Engineer: The target is a bacterial toxin of the BrnT family, with this sequence: MDDGSFQWDGDKAARNVAVHGITFETARSVFRDPFALEWTDTREAYGEERYVILGMVENRLLYVVYTLRGEAIRIISARGAEPQERRRYHDDNA

The binder is an antibody Fv, its heavy (HC) and light (LC) chains each numbered sequentially. It starts as: VH: QVQLVQSGAEVKKPGASVKVSCKASGYTFTSYFIHWVRQAPGQGLEWMGYIDPENGNAKYNEKFRGKATMTSDTSASTAYMELSSLRSDDTAVYYCARSLTLKREFNYWGQGTTVTVSS VL: DIVMTQSPSTLSASVGDRVTITCKASQDILFRFAWYQQKPGKAPKLLISDIKKLQSGVPSRFSGSGSGTEFTLTISSLQPDDFATYFCQQSLRLPSTFGQGTKLEIK

Predicted starting complex, target first:
């Protein structure tokens, strides 16, 4: 999928739904959370920088991994936040 | 291609209001944030706030809360910023600028709108 | 608010010189750092995003470096077209903030 602003691999998106129950279409809304936290994903393979955004979509806190492709955001994976990530989100925004 | 075209220069008296427009073209208007940045004469750049055209939500730099009101009209692909109760120190160039997310750089800018407030 | 401090405020140099402009953030801003060039009467132009990613159409004599809280813009061989004011920006936290600017004057 590529609409000029966001892109993703369709097979990875389908696998993400199967594993995490989260569509990349839902995950793209994380970038509209003004309270979202972001950092560099240090687990990444050599070659390209990957980033994490932790943000609220509706009533769910999502952990989304992405990279940049020109002007577009490429979504790599999306999952629900773990308890320690939820604490970090709350504490950093207190 | 991607283009932000702002309304023309304005000269106002103290106490008046002004509404600056920023018409977007060449992209899906609701997919990007529109930020407003001011530059007083001989000064640097100062972020004023943003409007999210997807849902109409705006957020302001605390310094400009109550001074600026940011809106958008998705049917016209246009963002607006209204400044109220103008004072001479509101004299500046006002820019609109686009970003893909709130937390990214501004890759396209309008040409700027000069607002002059003189007594 | 994250304070962005540029140095120097004004820099005079000759065509062909190598110049550097520095920008310091008051706290870690990760990769959320950009450089802009502004010529008189014009809107700012994005030169470099994500610390060192050169934008399309920007000459290769421009480069960015740094990490964490300290960042540098380098022009390897100054050209007449580079006469301008340069601003750094952090976009990690709202309000997004800019450095005060560095005016580059050609001798």
């Amino acid at each position: 999928m590529d609409d000029g602003s966001f892109q993703w691999d369709g097979d990875k998106a389908a696998r993400n739904v199967a594993v995490h129950g989260i569509t990349f279409e839902t995950a793209r809304s994380v970038f509209r959370d003004p309270f979202a936290l972001e950092w560099t994903d240090t687990r990444e393979a050599y070659g390209e920088e990957r980033y994490v955004i932790l943000g609220m979509v509706e009533n769910r806190l999502l952990y989304v991994v992405y990279t940049l492709r020109g002007e577009a955001i490429r979504i790599i994976s999306a999952r629900g936040a773990e308890p320690q990530e939820r604490r970090r989100y709350h504490d950093d925004n207190a | 291609q991607v283009q932000l075209v702002q309304s023309g220069a304005e000269v106002k008296k103290p106490g008046a209001s002004v509404k600056v427009s920023c018409k977007a073209s060449g992209y899906t208007f609701t997919s990007y944030f529109i930020h407003w940045v001011r530059q007083a004469p001989g000064q640097g750049l100062e972020w004023m706030g943003y409007i999210d055209p997807e849902n109409g939500n705006a957020k302001y730099n605390e310094k400009f809360r109550g001074k600026a009101t940011m809106t958008s009209d998705t049917s016209a692909s246009t963002a607006y910023m209204e400044l109220s109760s103008l004072r001479s120190d509101d004299t500046a160039v006002y820019y609109c600028a686009r970003s893909l997310t709130l937390k990214r750089e501004f890759n396209y800018w309008g040409q700027g709108t000069t607002v002059t407030v003189s007594s | 608010d994250i304070v962005m401090t540029q140095s120097p405020s004004t820099l005079s140099a000759s065509v062909g010189d190598r110049v550097t402009i520095t920008c310091k953030a008051s706290q870690d801003i990760l990769f959320r750092f950009a450089w802009y060039q502004q010529k008189p009467g014009k809107a700012p132009k994005l030169l470099i995003s994500d610390i060192k990613k050169l934008q399309s159409g920007v000459p290769s004599r421009f480069s960015g470096s740094g990490s964490g809280t300290e960042f540098t813009l380098t022009i390897s061989s100054l050209q007449p077209d580079d006469f301008a004011t340069y601003f750094c920006q952090q976009s990690l936290r709202l309000p997004s903030t800019f450095g005060q600017g560095t005016k580059l004057e050609i001798k």

What is the site like?

Analyst: It spans strands, loops and helical stretches, mixing charged and hydrophobic side chains. None of these binders has been made or assayed; every structure and outcome is a computed prediction.

Engineer: Suppose the starting design acquires proline in place of HC Asn107 and leucine in place of LC Phe31. Which way does binding move?

Analyst: The start has no reliable placement on the target, so neither residue has known contacts. Binding most likely moves downward. The variant is also unplaced, leaving the cause unclear, and the start remains the current lead.

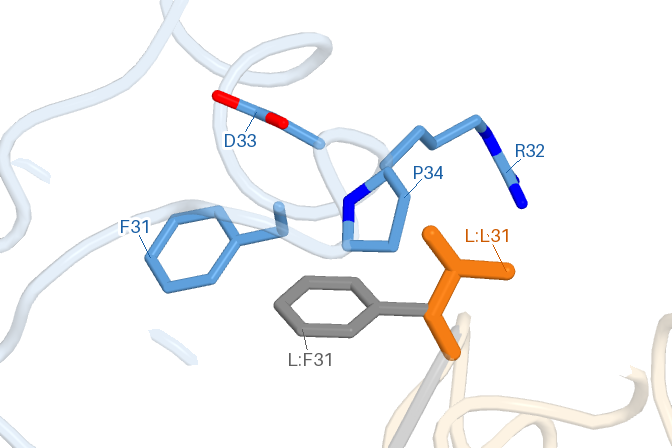
Leucine (orange) in place of LC Phe31 (gray) near target Phe31 to Pro34 (blue), with the old binder laid onto the new pose. Each close-up shows one of several predicted models, with close polar atoms joined by dashes; the text counts only contacts that most of the models share.

Engineer: What does isoleucine in place of LC Phe31, in CDR-L1, do to affinity on its own?

Analyst: It leaves predicted affinity about the same. Trading the ring for a branched side chain settles no pose, so phenylalanine stays.

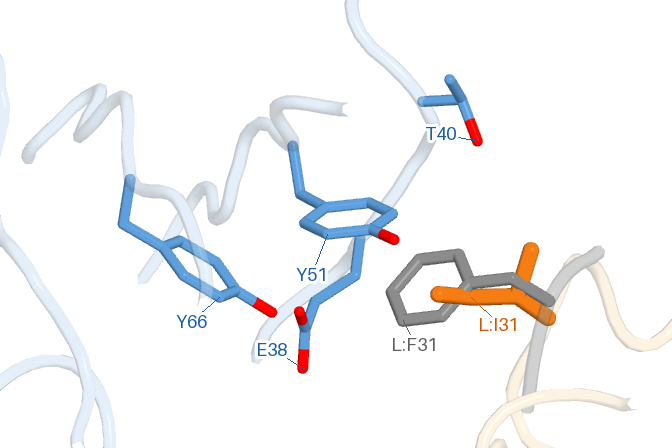
Isoleucine in place of LC Phe31, with target Glu38, Thr40, Tyr51 and Tyr66.

Engineer: Does tryptophan in place of HC Tyr50, in CDR-H2, with tyrosine in place of LC Phe31, damage the interface?

Analyst: No, predicted binding holds. Both positions remain aromatic, the placement remains uncertain, and neither mutation is kept.

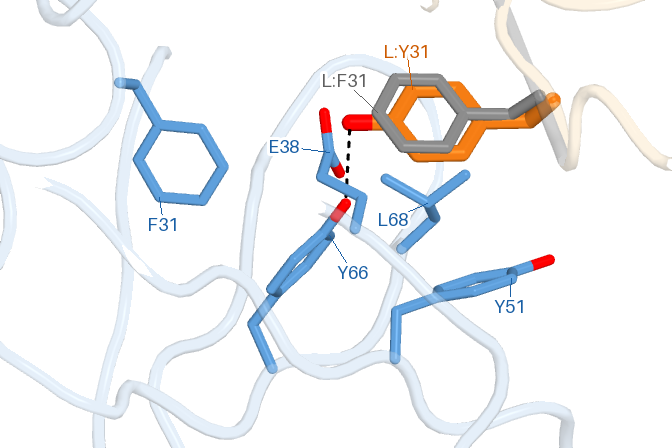
Tyrosine in place of LC Phe31 near target Glu38, Tyr51 and Tyr66, with the old binder laid onto the new pose.

Engineer: What is the effect of histidine in place of HC Tyr32, in CDR-H1?

Analyst: Neutral, as modelled. There are still no dependable contacts to interpret, and tyrosine stays.

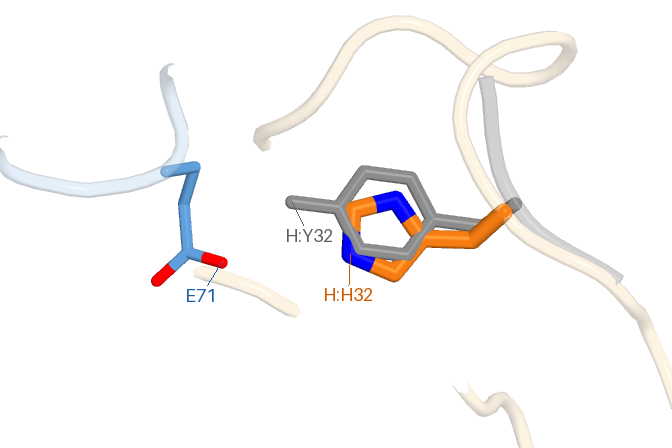
Histidine in place of HC Tyr32 near target Glu71, with the old binder laid onto the new pose.

Engineer: Where does binding go with glutamine in place of HC Asp52, in CDR-H2?

Analyst: Downward, by prediction. The lost negative charge may matter, though neither design is placed well enough to show why. Aspartate stays.

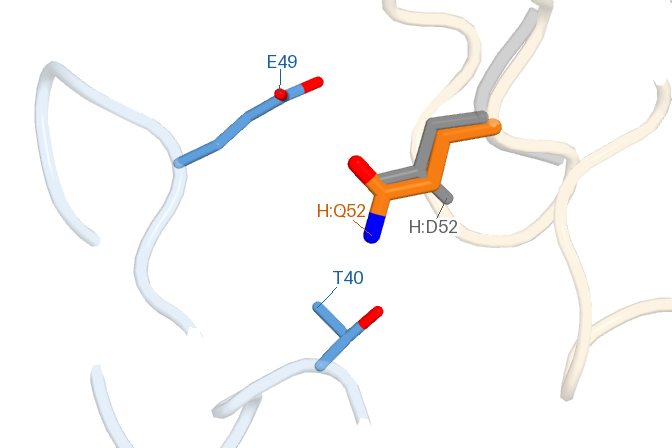
Glutamine in place of HC Asp52 near target Thr40 and Glu49, with the old binder laid onto the new pose.

Engineer: What do glutamate in place of HC Leu102 and glutamine in place of HC Arg104 do to affinity?

Analyst: They reduce computed affinity and are dropped. Both make CDR-H3 more negative, but their effects cannot be separated, and no trustworthy pose explains the loss.

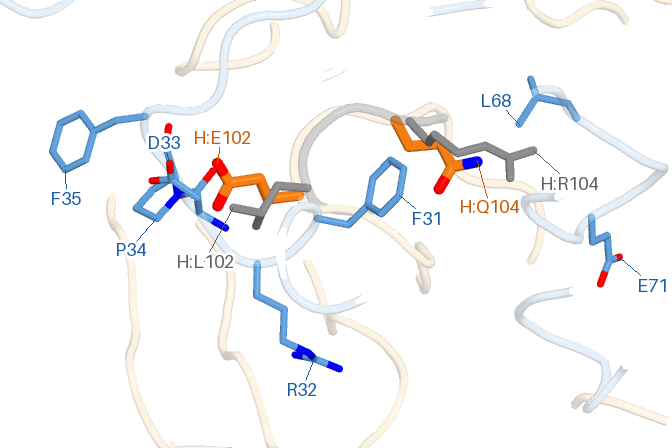
Glutamate in place of HC Leu102 and glutamine in place of HC Arg104, with target Arg32, Pro34, Leu68 and Glu71.

Engineer: Does proline in place of HC Leu102, whose contacts are unknown, harm the interface?

Analyst: No, it is predicted to benefit binding, and this variant becomes the current lead. A credible pose appears, with HC Pro102 resting against target Arg32 and Pro34. Proline restricts the backbone, so it may hold CDR-H3 in a shape that fits this patch.

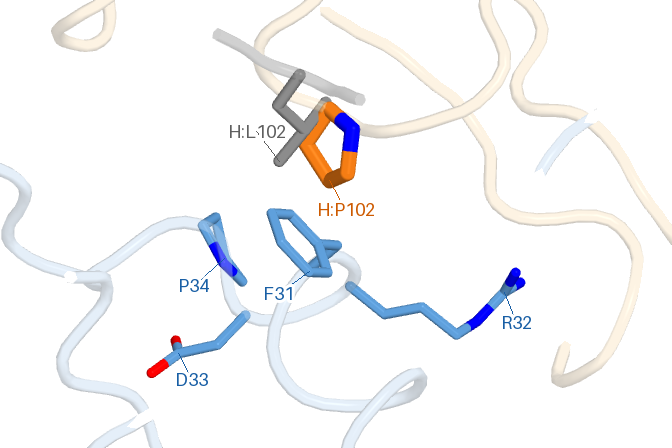
Proline in place of HC Leu102, with target Phe31, Arg32, Asp33 and Pro34.

Engineer: HC Lys103 now hydrogen-bonds to the backbone of target Pro34 and Ala36. What is the effect of methionine in its place?

Analyst: Negative, in the prediction, and the pose becomes uncertain. Methionine has similar length but no amino group to donate to backbone carbonyls, which probably explains the loss. Lysine stays.

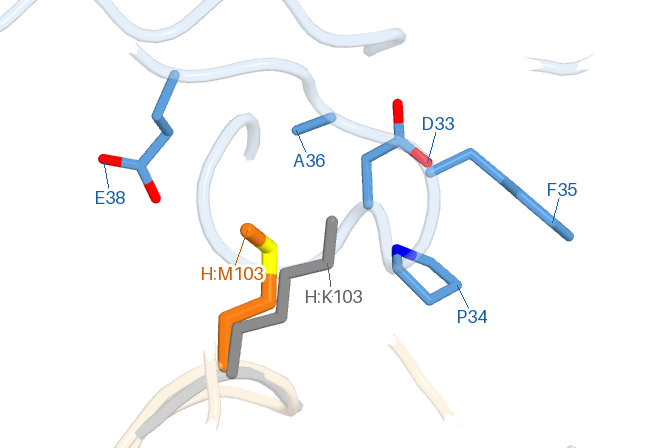
Methionine in place of HC Lys103, with target Pro34, Ala36 and Glu38.

Engineer: HC Arg104 only grazes target Leu68. Which way does binding move with isoleucine in its place?

Analyst: Sharply downward, as computed, with no reliable placement left. So faint a contact does not explain so large a loss. The loop may need the charge or tolerate a branched side chain poorly. Arginine stays.

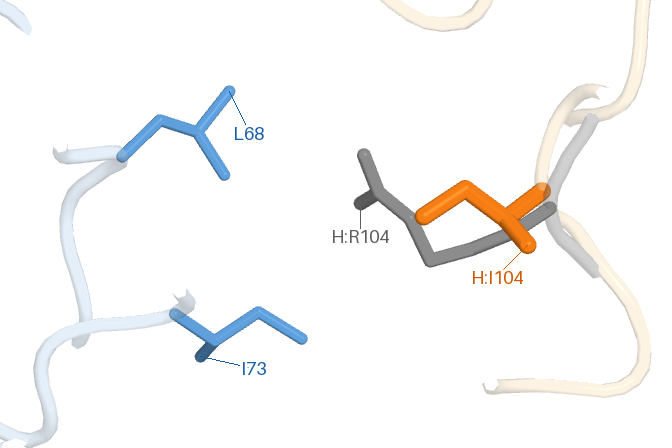
Isoleucine in place of HC Arg104, with target Leu68 and Ile73.

Engineer: What does serine in place of HC Pro102, which sits against target Arg32 and Pro34, do to affinity?

Analyst: It greatly reduces predicted affinity and unsettles the pose, so proline stays. Neither small serine nor hydrophobic leucine matches it, suggesting that the ring's shape and rigidity are what count.

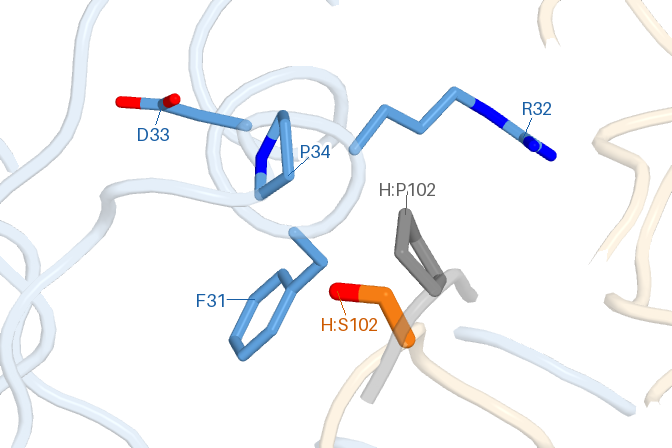
Serine in place of HC Pro102, with target Phe31 to Pro34.

Engineer: HC Leu100 lies against target Ser5. Does phenylalanine in its place damage the interface?

Analyst: Yes, binding is expected to suffer, and the placement turns doubtful. The larger, flat ring may fit poorly beside this target loop. Leucine stays.

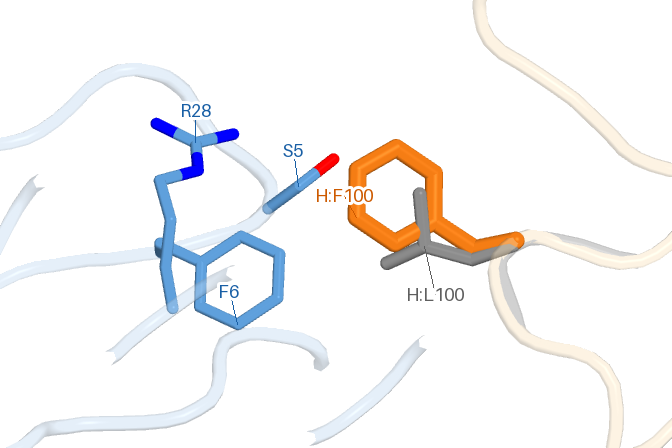
Phenylalanine in place of HC Leu100 near target Ser5, Phe6 and Arg28, with the variant laid onto the earlier pose.

Engineer: HC Arg104 and LC Asp50 both brush target Leu68. What is the effect of lysine in place of the arginine and serine in place of the aspartate?

Analyst: Neutral, by prediction, so neither is kept. HC Lys104 grazes target Glu71, and LC Ser50 has no lasting contact. HC Lys59 gains packing against target Phe35, and LC Leu92 against target Glu38, while HC Leu100 leaves target Ser5 and LC Arg32 loses its hydrogen bond to target Tyr66. These shifts may cancel. Since the glutamine and isoleucine variants fare worse, positive charge may be useful at HC position 104.

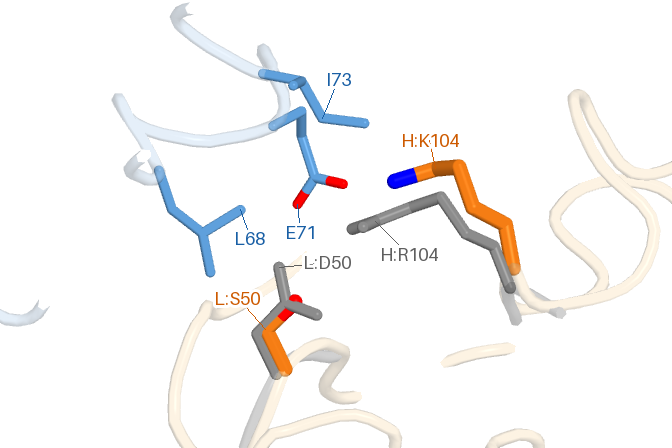
Lysine in place of HC Arg104 and serine in place of LC Asp50, with target Leu68, Glu71 and Ile73.

Engineer: HC Phe33 presses against target Arg32, and HC Asp52 forms a salt bridge with it. Where does binding go with tyrosine in place of that phenylalanine and arginine in place of that aspartate?

Analyst: Far downward, as modelled, and the pose is no longer dependable. Both are dropped. Putting a positive charge opposite target Arg32 plausibly turns attraction into repulsion, though tyrosine's added hydroxyl could also contribute.

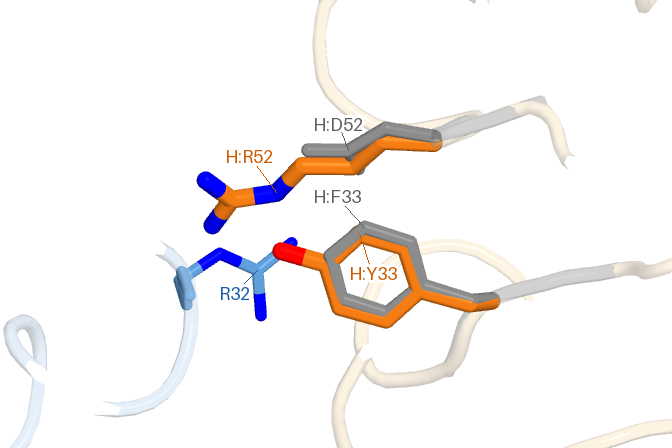
Tyrosine in place of HC Phe33 and arginine in place of HC Asp52 near target Arg32, with the variant laid onto the earlier pose.

Engineer: LC Arg32 makes a salt bridge with target Glu38 and a hydrogen bond to target Tyr66. What does threonine in its place do to affinity?

Analyst: It leaves predicted affinity about where it is, although threonine makes no consistent contact. Arginine's bonds may only just repay the cost of shedding water and immobilizing a long side chain. The current lead is unchanged.

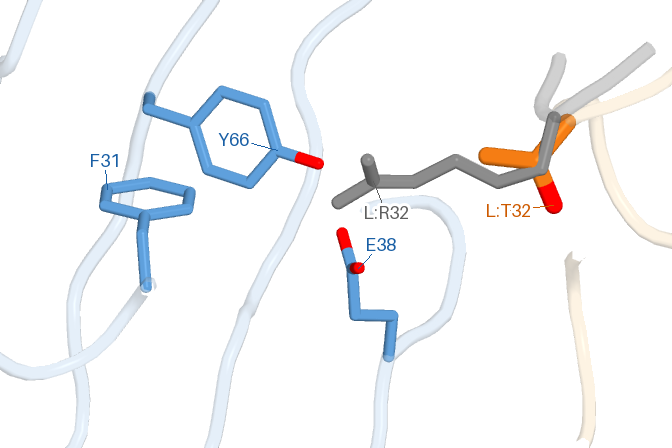
Threonine in place of LC Arg32, with target Phe31, Glu38 and Tyr66.

Engineer: LC Leu30 rests on target Trp39. Does serine in its place damage the interface?

Analyst: No, predicted binding improves greatly, making this the current lead. Serine only skims target Glu38, Trp39 and Thr40, but neighbouring LC Phe31 now packs against target Glu38 and Trp39. LC Lys52 gains a salt bridge with target Glu49, while LC Arg32 loses its bond to target Tyr66. Leucine's bulk may have kept its neighbours from settling onto the strand.

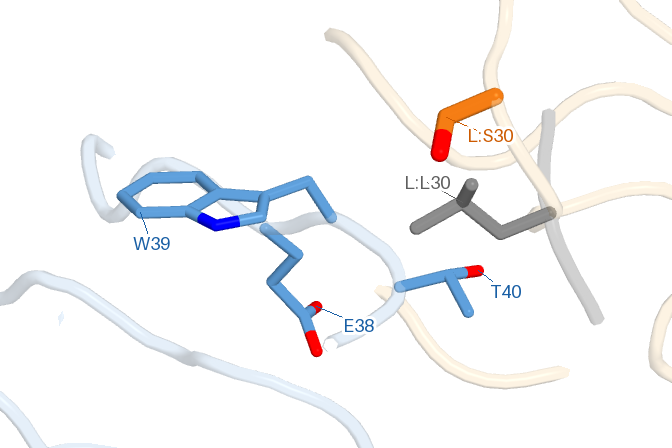
Serine in place of LC Leu30, with target Glu38, Trp39 and Thr40.

Engineer: LC Phe31 contacts target Glu38, Trp39 and Tyr51, whereas LC Ser96, in CDR-L3, has no stable target contact. What is the effect of histidine in place of that phenylalanine and threonine in place of that serine?

Analyst: Positive, as computed, and both enter the current lead. LC His31 packs against target Glu38 and Tyr51 and hydrogen-bonds to target Tyr66; LC Thr96 has no steady partner on the target. New packing joins HC Leu100 to target Phe6, LC Asp50 to target Leu68, and LC Leu92 to target Glu38. HC Glu54 stops packing against target Arg32, HC Arg104 against target Leu68, and the LC Lys52 salt bridge goes. A polar ring may suit this patch, or threonine may adjust CDR-L3, but neither mutation is isolated.

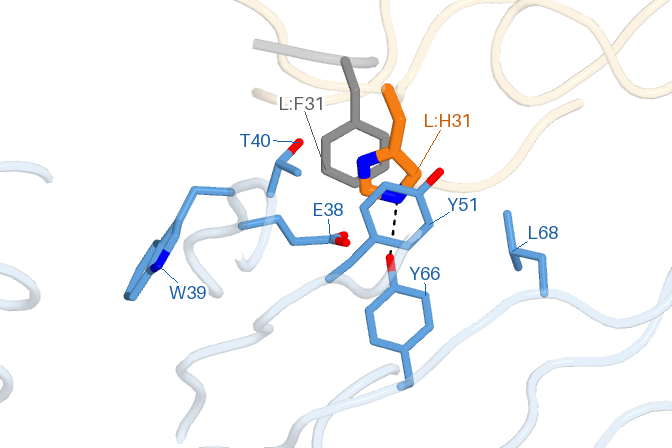
Histidine in place of LC Phe31, with target Glu38, Trp39, Tyr51 and Tyr66.

Engineer: Take phenylalanine in place of LC His31, the partner of target Tyr66, plus glycine in place of HC Ser31, which has no lasting target contact. Which way does binding move?

Analyst: Probably nowhere; the prediction is about flat, and neither is kept. Phenylalanine exchanges the hydrogen bond for contact with target Trp39. HC Glu54 and HC Arg104 regain their packing, and LC Arg32 gains a salt bridge with target Glu38 as LC Leu92 leaves it. Either ring seems acceptable, which cautions against crediting the previous gain to histidine alone.

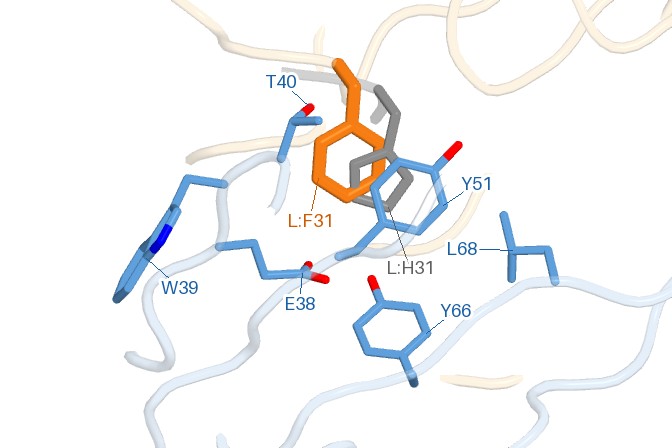
Phenylalanine in place of LC His31, with target Glu38, Trp39, Tyr51 and Tyr66.

Engineer: Which design is best overall?

Analyst: The one carrying HC Pro102 with LC Ser30, His31 and Thr96. Its predicted binding is far better than the start's, and its interface is modelled with confidence: VH: QVQLVQSGAEVKKPGASVKVSCKASGYTFTSYFIHWVRQAPGQGLEWMGYIDPENGNAKYNEKFRGKATMTSDTSASTAYMELSSLRSDDTAVYYCARSLTPKREFNYWGQGTTVTVSS VL: DIVMTQSPSTLSASVGDRVTITCKASQDISHRFAWYQQKPGKAPKLLISDIKKLQSGVPSRFSGSGSGTEFTLTISSLQPDDFATYFCQQSLRLPTTFGQGTKLEIK

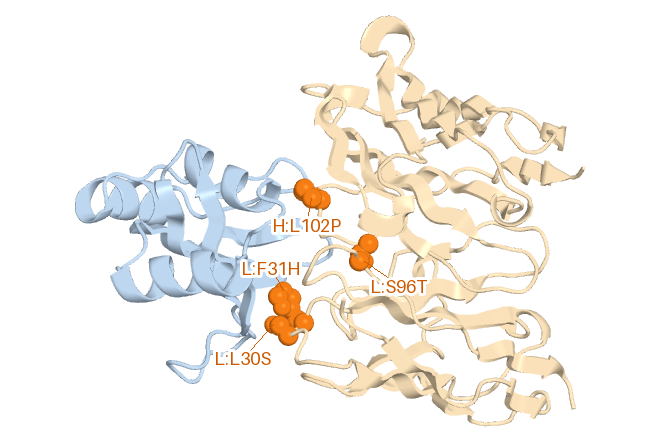
The final complex, with the target pale blue, the binder pale orange and side chains that differ from the start as orange spheres.

Engineer: What does this target want from a binder?

Analyst: The predictions favor a heavy chain built around target Arg32 and Pro34: rigid HC Pro102 against both, aromatic HC Phe33 and acidic HC Asp52 and Glu54 around the arginine, and HC Lys103 donating hydrogen bonds to the target backbone. They prefer leucine to phenylalanine at HC position 100, and a long, positive side chain at HC position 104.

On the light chain, they favor a small residue at position 30 and a ring at position 31 against target Glu38 and Tyr51, while the bonds of LC Arg32 appear dispensable. They argue against bulk at LC position 30, replacing HC Pro102, removing the positive charges from CDR-H3, and giving up the acid at HC position 52.